Student: How does a nanobody grip a site where aromatic rings lie among charged side chains and asparagine-rich loops? The target is a helix-turn-helix transcriptional regulator from the Terrabacteria group.

Target: MKTRIRELRRFYGYNQTELARSIGKTMQAVSKYELDQVEPNIATLIKMANLFNVTIDYLVKRSDYINVNSTK

Starting nanobody, numbered sequentially: QVQLVESGGGLVQPGGSLRLSCAASGFTFSRFMMTWVRQAPGKGPEWIADINGGFVRYRDDSTKGRFTISRDNAKNTLYLQMTSLKPEDTALYYCTAKGPGILLRREPLEYRGPGTQVTVSS

Modelled complex:
Amino acid sequence: MKTRIRELRRFYGYNQTELARSIGKTMQAVSKYELDQVEPNIATLIKMANLFNVTIDYLVKRSDYINVNSTK
Amino acid sequence: QVQLVESGGGLVQPGGSLRLSCAASGFTFSRFMMTWVRQAPGKGPEWIADINGGFVRYRDDSTKGRFTISRDNAKNTLYLQMTSLKPEDTALYYCTAKGPGILLRREPLEYRGPGTQVTVSS
Repeated sequence: MKTRIRELRRFYGYNQTELARSIGKTMQAVSKYELDQVEPNIATLIKMANLFNVTIDYLVKRSDYINVNSTK
Repeated sequence: QVQLVESGGGLVQPGGSLRLSCAASGFTFSRFMMTWVRQAPGKGPEWIADINGGFVRYRDDSTKGRFTISRDNAKNTLYLQMTSLKPEDTALYYCTAKGPGILLRREPLEYRGPGTQVTVSS
């Protein structure tokens, strides 16, 4: 499963150990998620989505968030 | 119309304490990573601490020993409690907010307040 975990982690300036601590996982688990070697379970995806303030669809690349056009 | 307004700065003696506040409006405060940054004259900005939900980071152990970051989501306010202040803590202190702009693919993804001056002098 392709994800935006590495991208979002780097956006917020977390290293892998810090992200792991925030979601109750090991740094090794985060590394495997970022390398697409292990799929995070749904509970872990929810924790990451809440931390990064994104939808799960965005996090797992189901959505690229196409332009919600604001004319204002 | 995101607004961040810092307050609580001032002149304080070495060893003293100050509590800085950053009042926020125009966004869902609880969903943003909030950061304290300081900048002394002639120096680059220096990151101090951030808080994202309940997850807190400090620049180093010395900062953690003297400074405490916190937030009150009900009041849309970020805090920095500073103790054991030293002349080298003299700087403009400002807050930043980083959050959901990624979903909208809009810039800016980060907001900054104008800052509050802290001066530590005898």

Tutor: It has to cover greasy surfaces while giving buried polar groups partners. All structures and outcomes here are computed, with no measurements behind them.

Student: Would L104A with R105N mature affinity?

Tutor: No, predicted affinity erodes. In the binder's CDR3, Leu104 rests against target Tyr65, while Arg105 only grazes target Asp64 and Tyr65. Alanine may be too short for that packing, but the variant has no reliable pose to inspect.

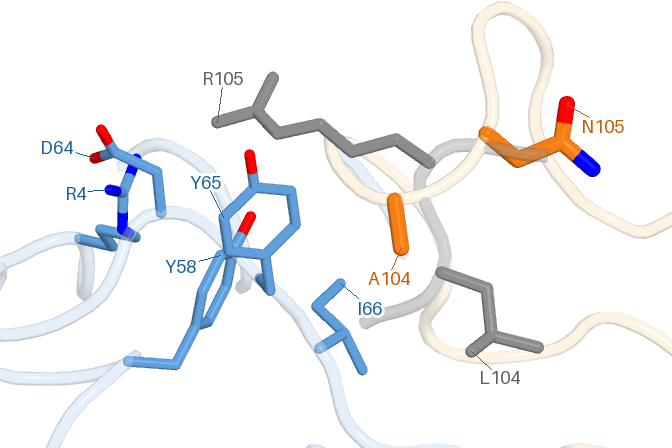
L104A and R105N, with old side chains gray, new ones orange, and target residues including Asp64 and Tyr65 blue. Only one of the repeated predictions is pictured each time, with dashes for its possible hydrogen bonds; the description keeps to bonds found in a majority of the models.

Student: Is R31N with I102Y and L103G enhancing, neutral or detrimental?

Tutor: Strongly detrimental, as modelled. Binder Arg31 in CDR1 hydrogen-bonds to target Asn53 through backbone and side chain. Binder Ile102 has no steady partner, and Leu103 brushes target Tyr58. The variant cannot be placed confidently, and no single swap can be blamed.

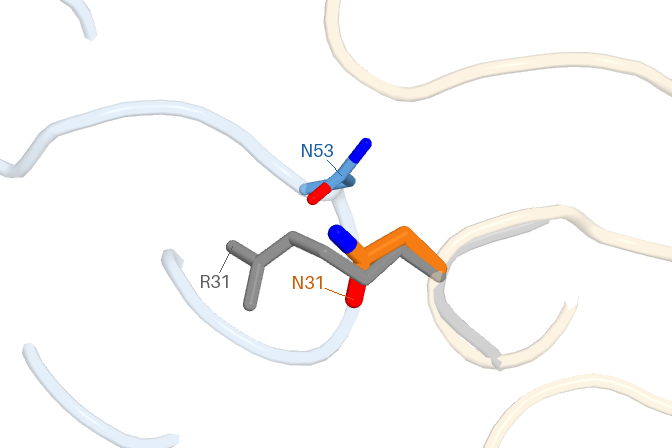
R31N overlaid on the parent pose beside target Asn53.

Student: Does R31T with G99R and L109F improve binding?

Tutor: No, a large regression is predicted, with no settled pose. Besides replacing binder Arg31, this enlarges two CDR3 residues: Gly99, which skims target Phe11 and Tyr12, and Leu109, which leans on that phenylalanine. Crowding is one possibility.

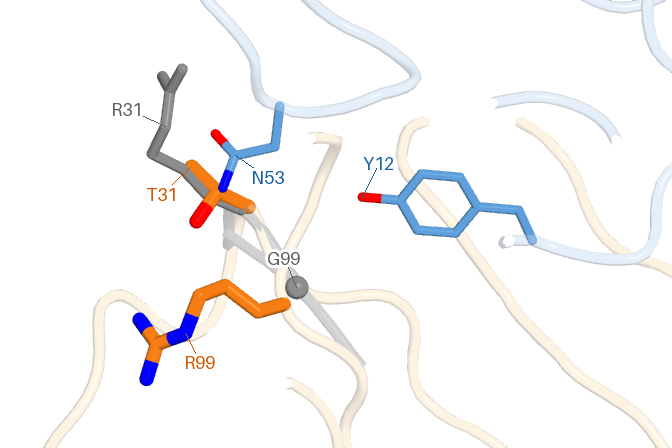
R31T and G99R on the parent pose, with target Tyr12 and Asn53.

Student: Would F55N with L103Q outcompete the parent sequence?

Tutor: No, it is expected to lose badly. Binder Phe55 in CDR2 lies across target Tyr14, Glu18, Arg21 and Ser22. A small amide probably cannot cover that surface as a ring does, though the new pose is uncertain and binder Leu103 changes too.

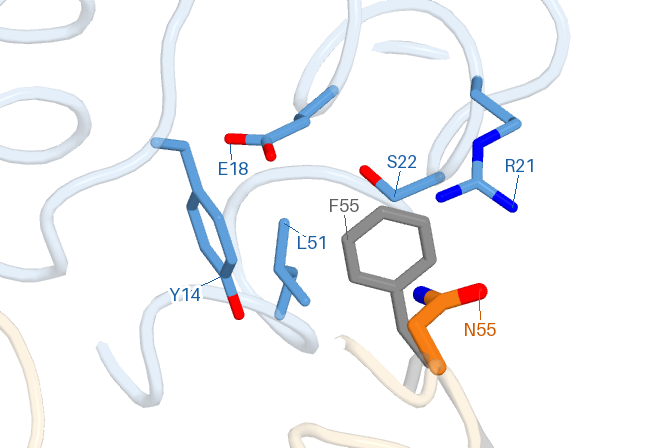
F55N on the parent pose, with target Tyr14, Glu18, Arg21 and Ser22.

Student: Briefly, what should N52M, F55W and L103I do together?

Tutor: They are expected to diminish binding sharply. Binder Asn52 in CDR2 hydrogen-bonds to target Tyr14 and the backbone of target Leu51. Methionine cannot reproduce that pairing, and tryptophan may overfill the phenylalanine's place. No dependable pose confirms either explanation.

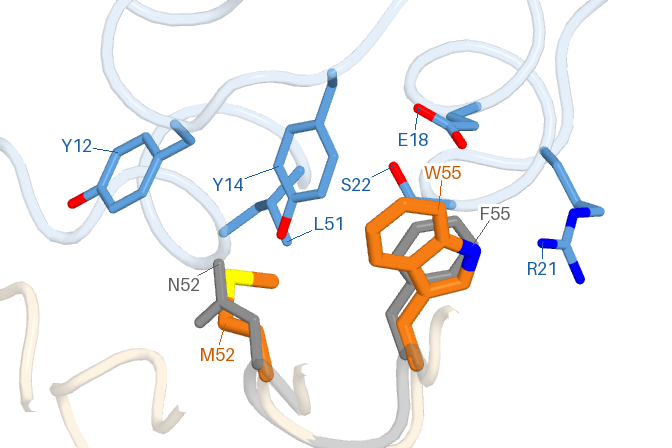
F55W and N52M on the parent pose, with target Tyr14, Glu18 and Leu51.

Student: Would K98M, L104F and L109I count as affinity maturation?

Tutor: No, computed affinity falls steeply, and the pose is unresolved. Binder Lys98 in CDR3 lies against target Phe11 and Tyr12 and donates a hydrogen bond to the Phe11 backbone. Methionine keeps a greasy stem but lacks the donor, while both leucine swaps reshape existing packing.

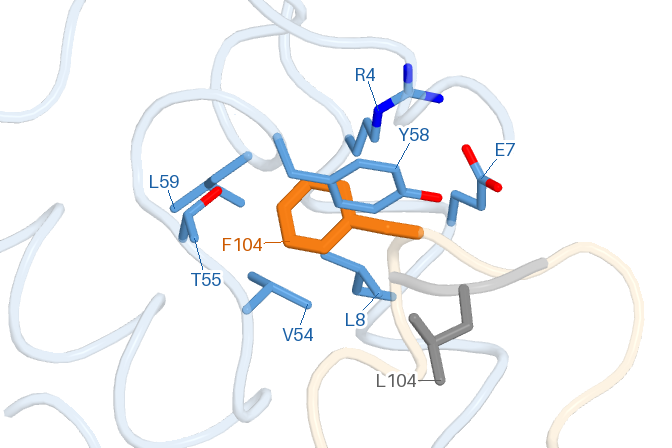
L104F on the parent pose, with target Glu7, Leu8 and Tyr58.

Student: How would you classify F55M with G99P?

Tutor: Highly detrimental in the prediction, with no trustworthy placement. The binder gives up its flat ring against target Tyr14, and proline restricts the CDR3 backbone near target Phe11. Either could matter.

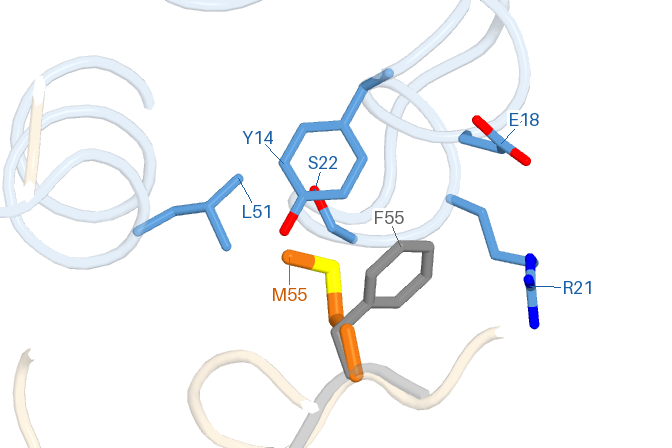
F55M on the parent pose, with target Tyr14, Glu18 and Ser22.

Student: Is G99S with L103N an improvement?

Tutor: Yes, a large predicted improvement, and this becomes the parent sequence. Binder Ser99 only grazes target Phe11, and position 103 trades a light touch on target Tyr58 for others on Asp64, Tyr65 and Ile66. Those contacts explain little, but the pose shifts. Binder Arg31 gains a hydrogen bond to the backbone of target Val68, binder Asn52 meets target Tyr12, and binder Pro100 meets target Leu8. The benefit may be indirect.

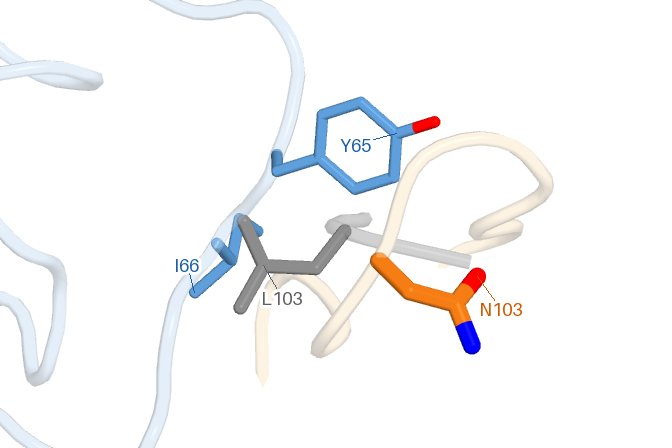
L103N near target Tyr65 and Ile66, with the old binder overlaid on the new pose.

Student: Would R31N, I102Y and N103G outcompete this new parent sequence?

Tutor: No, the variant is predicted to lose heavily. Binder Arg31 engages target Asn53 and Val68, while binder Ile102 and Asn103 lightly touch the target loop between Asp64 and Asn67. Without a credible new pose, the cause stays open.

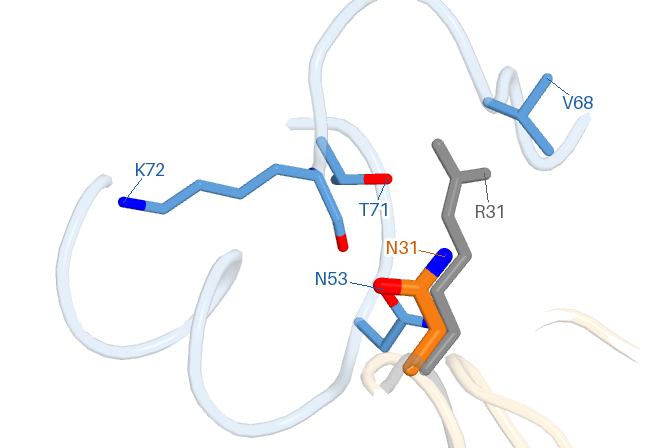
R31N on the parent pose, with target Asn53 and Val68.

Student: What is the expected effect of R31Q with K98F?

Tutor: Much weaker predicted binding, with no clear pose. Glutamine may not reach the backbone of target Val68 as arginine does, and phenylalanine cannot supply lysine's hydrogen bond to target Phe11.

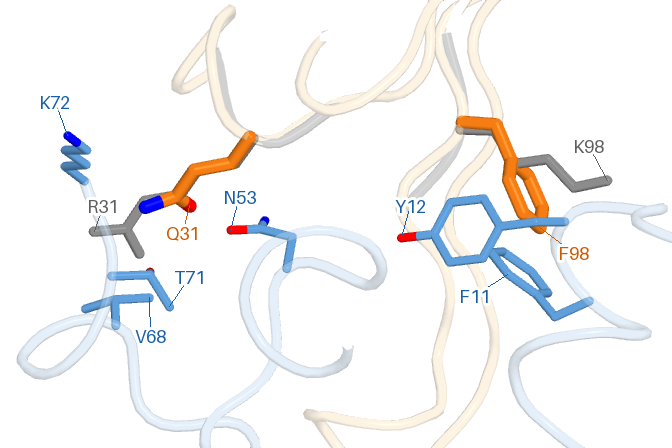
R31Q and K98F on the parent pose, with target Phe11, Asn53 and Val68.

Student: Does L104F with P108I mature affinity?

Tutor: No, modelled affinity erodes greatly. Binder residue 104 leaves target Tyr65 for Glu7, Leu8 and Tyr58, while binder Ile108 keeps proline's contact with target Phe11. Binder Pro100 loses target Leu8, and binder Asn52 loses target Tyr12. The new ring may make its contacts at the expense of existing ones.

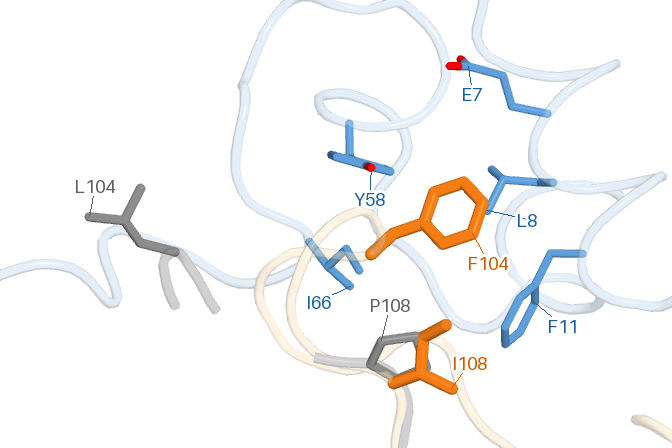
L104F and P108I near target Leu8, Phe11 and Tyr58, with the old binder overlaid on the new pose.

Student: Are K98L, I102V and L104W together enhancing, neutral or detrimental?

Tutor: Severely detrimental, by prediction. Leucine cannot hydrogen-bond to the backbone of target Phe11, tryptophan adds bulk where leucine meets target Tyr65, and valine trims a marginal contact. The first two seem likelier causes, but no firm pose emerges.

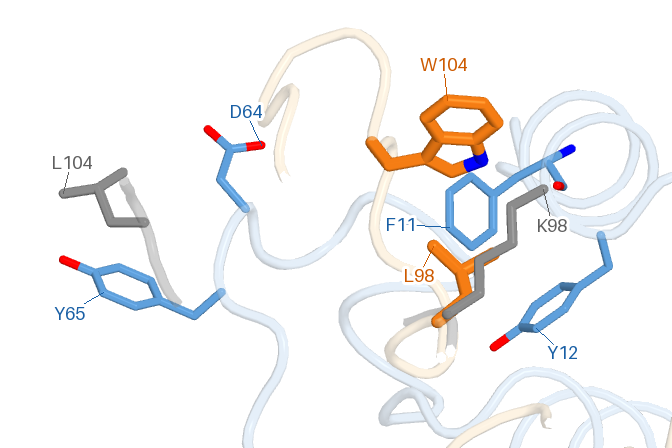
L104W and K98L on the parent pose, with target Phe11 and Tyr65.

Student: Do R31S, N52P and G101N improve binding?

Tutor: No, the computed regression is large, and placement is uncertain. Proline removes the binder amide that bridges target Tyr14 and Leu51. Serine shortens the reach toward target Val68, and replacing binder Gly101, near target Ile66, may restrict CDR3.

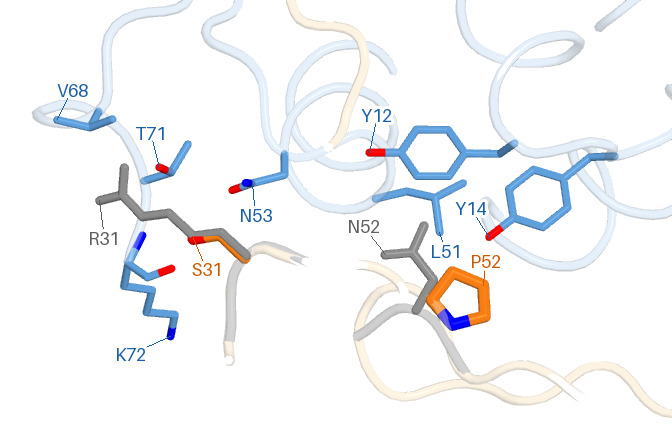
R31S and N52P on the parent pose, with target Tyr14, Leu51 and Asn53.

Student: Would R31N, I102F and N103L beat the parent sequence?

Tutor: No, they are expected to fall far behind. Along with the CDR1 swap, they put a ring and a greasy side chain where the binder skims the target loop around Ile66. That may suit the loop poorly, though there is no convincing pose to judge.

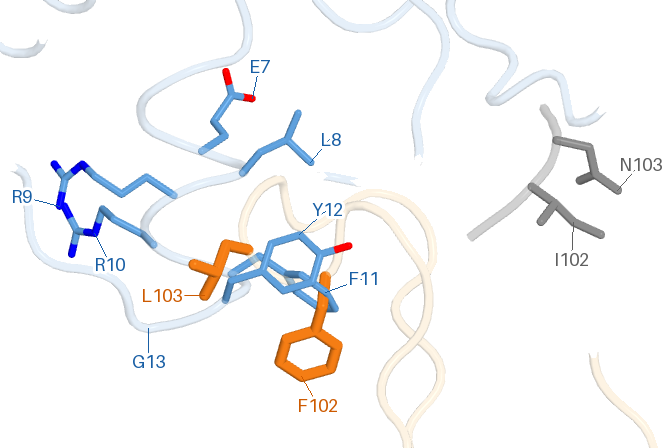
N103L and I102F on the parent pose, with target Glu7 through Gly13.

Student: In short, what should R31N, G53N and N103G do?

Tutor: They are expected to enhance binding, and this becomes the parent sequence. Binder Asn31 keeps the backbone bond to target Asn53 and exchanges target Val68 for packing against Asn67 and a hydrogen bond to Asn69. The binder's own Asn53, replacing a glycine with no steady partner, nestles against target Asn50 and bonds to its backbone. Binder Gly103 uses its backbone to bond to target Asn67 and the backbone of target Ile66.

Binder Thr28 and Ser30 add hydrogen bonds, although binder Phe55 loses target Arg21 and binder Pro100 loses target Tyr12. R31N and N103G fare badly alongside I102Y, so the difference lies in adding G53N, keeping Ile102, or both.

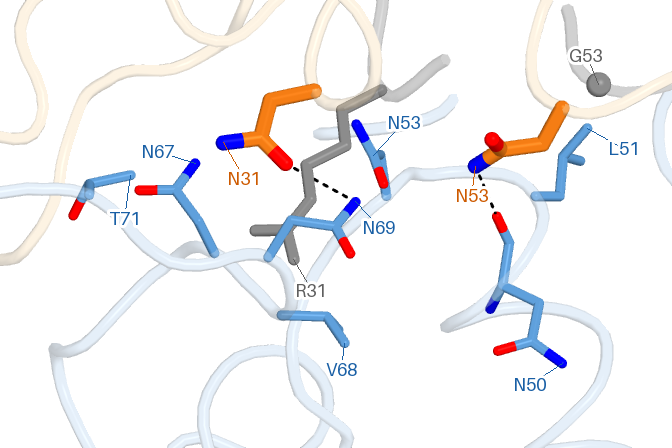
R31N and G53N with target Asn50, Asn53, Asn67 and Asn69.

Student: Would I102P with L104R be affinity-maturing?

Tutor: No, predicted affinity drops sharply, leaving no reliable pose. Binder Ile102 now rests on target Thr71, and binder Leu104 on target Asp64 and Tyr65. Proline could distort the neighboring backbone bonds, and arginine may replace leucine's packing poorly despite the nearby aspartate.

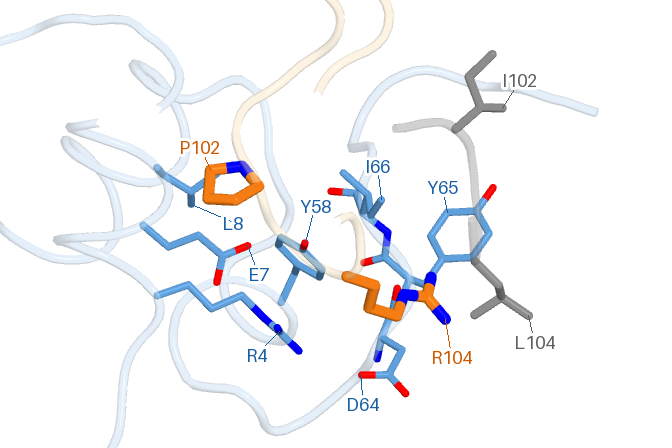
I102P and L104R on the parent pose, with target Asp64, Tyr65 and Ile66.

Student: How would you classify G103T, R106W and P108F?

Tutor: Strongly detrimental, as computed. Binder Arg106 forms a salt bridge with target Glu7 and lies against target Tyr58 and Ile66. Tryptophan instead contacts target Glu7, Leu8 and Phe11, removing a like charge near target Arg4 but also the bridge. Binder Thr103 keeps the bond to target Ile66 and loses the one to Asn67, while binder Phe108 still meets target Phe11. Binder Asn53 gains a bond to the backbone of target Leu51, but binder Thr28 and Ser30 lose their hydrogen bonds. The polar losses probably outweigh the gains.

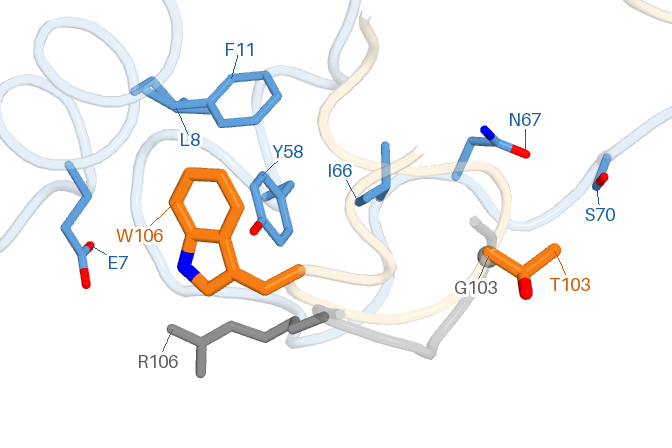
R106W and G103T with target Glu7, Phe11, Ile66 and Asn67.

Student: Which design comes out best overall?

Tutor: The one carrying R31N, G53N, G99S and L103G relative to the start. It is predicted to be far better than the starting nanobody, with a confidently modelled interface.

Final sequence: QVQLVESGGGLVQPGGSLRLSCAASGFTFSNFMMTWVRQAPGKGPEWIADINNGFVRYRDDSTKGRFTISRDNAKNTLYLQMTSLKPEDTALYYCTAKSPGIGLRREPLEYRGPGTQVTVSS

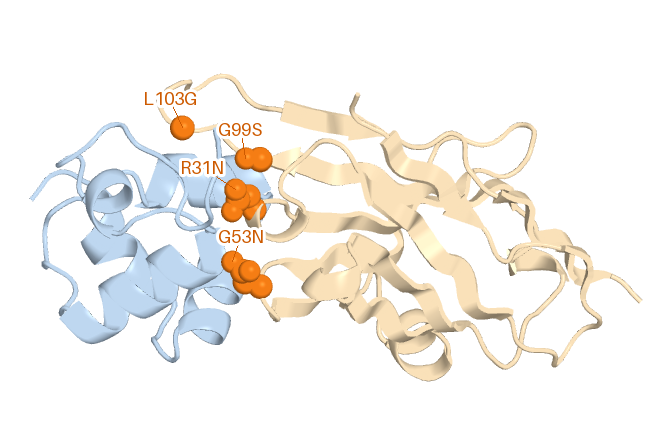
The final complex, with target pale blue, binder pale orange, and side chains that differ from the start as orange spheres.

Student: What does this target want from a binder?

Tutor: The predictions favor small polar side chains at binder positions 28, 30 and 31, bonding to target Asn53, Asn69 and Ser70. In CDR2 they favor amides at 52 and 53 for the target backbone, and Phe55 against target Tyr14. Binder Met33 covers target Tyr12 and binder Arg57 pairs with target Glu18, though these, like 28 and 30, are never varied.

In CDR3 they favor Lys98 bonding to the backbone of target Phe11, prolines at 100 and 108 against that residue, and a small serine at 99. Aliphatic side chains at 102 and 104 flank Gly103, whose backbone pairs with the target loop, and Arg106 meets target Glu7.

They disfavor variants that remove the hydrogen bonding of binder 52 or 98, replace Phe55, or put aromatic bulk at 102, 104 or 106. Since every swap comes with others, these preferences belong to combinations and remain inferences for any single position.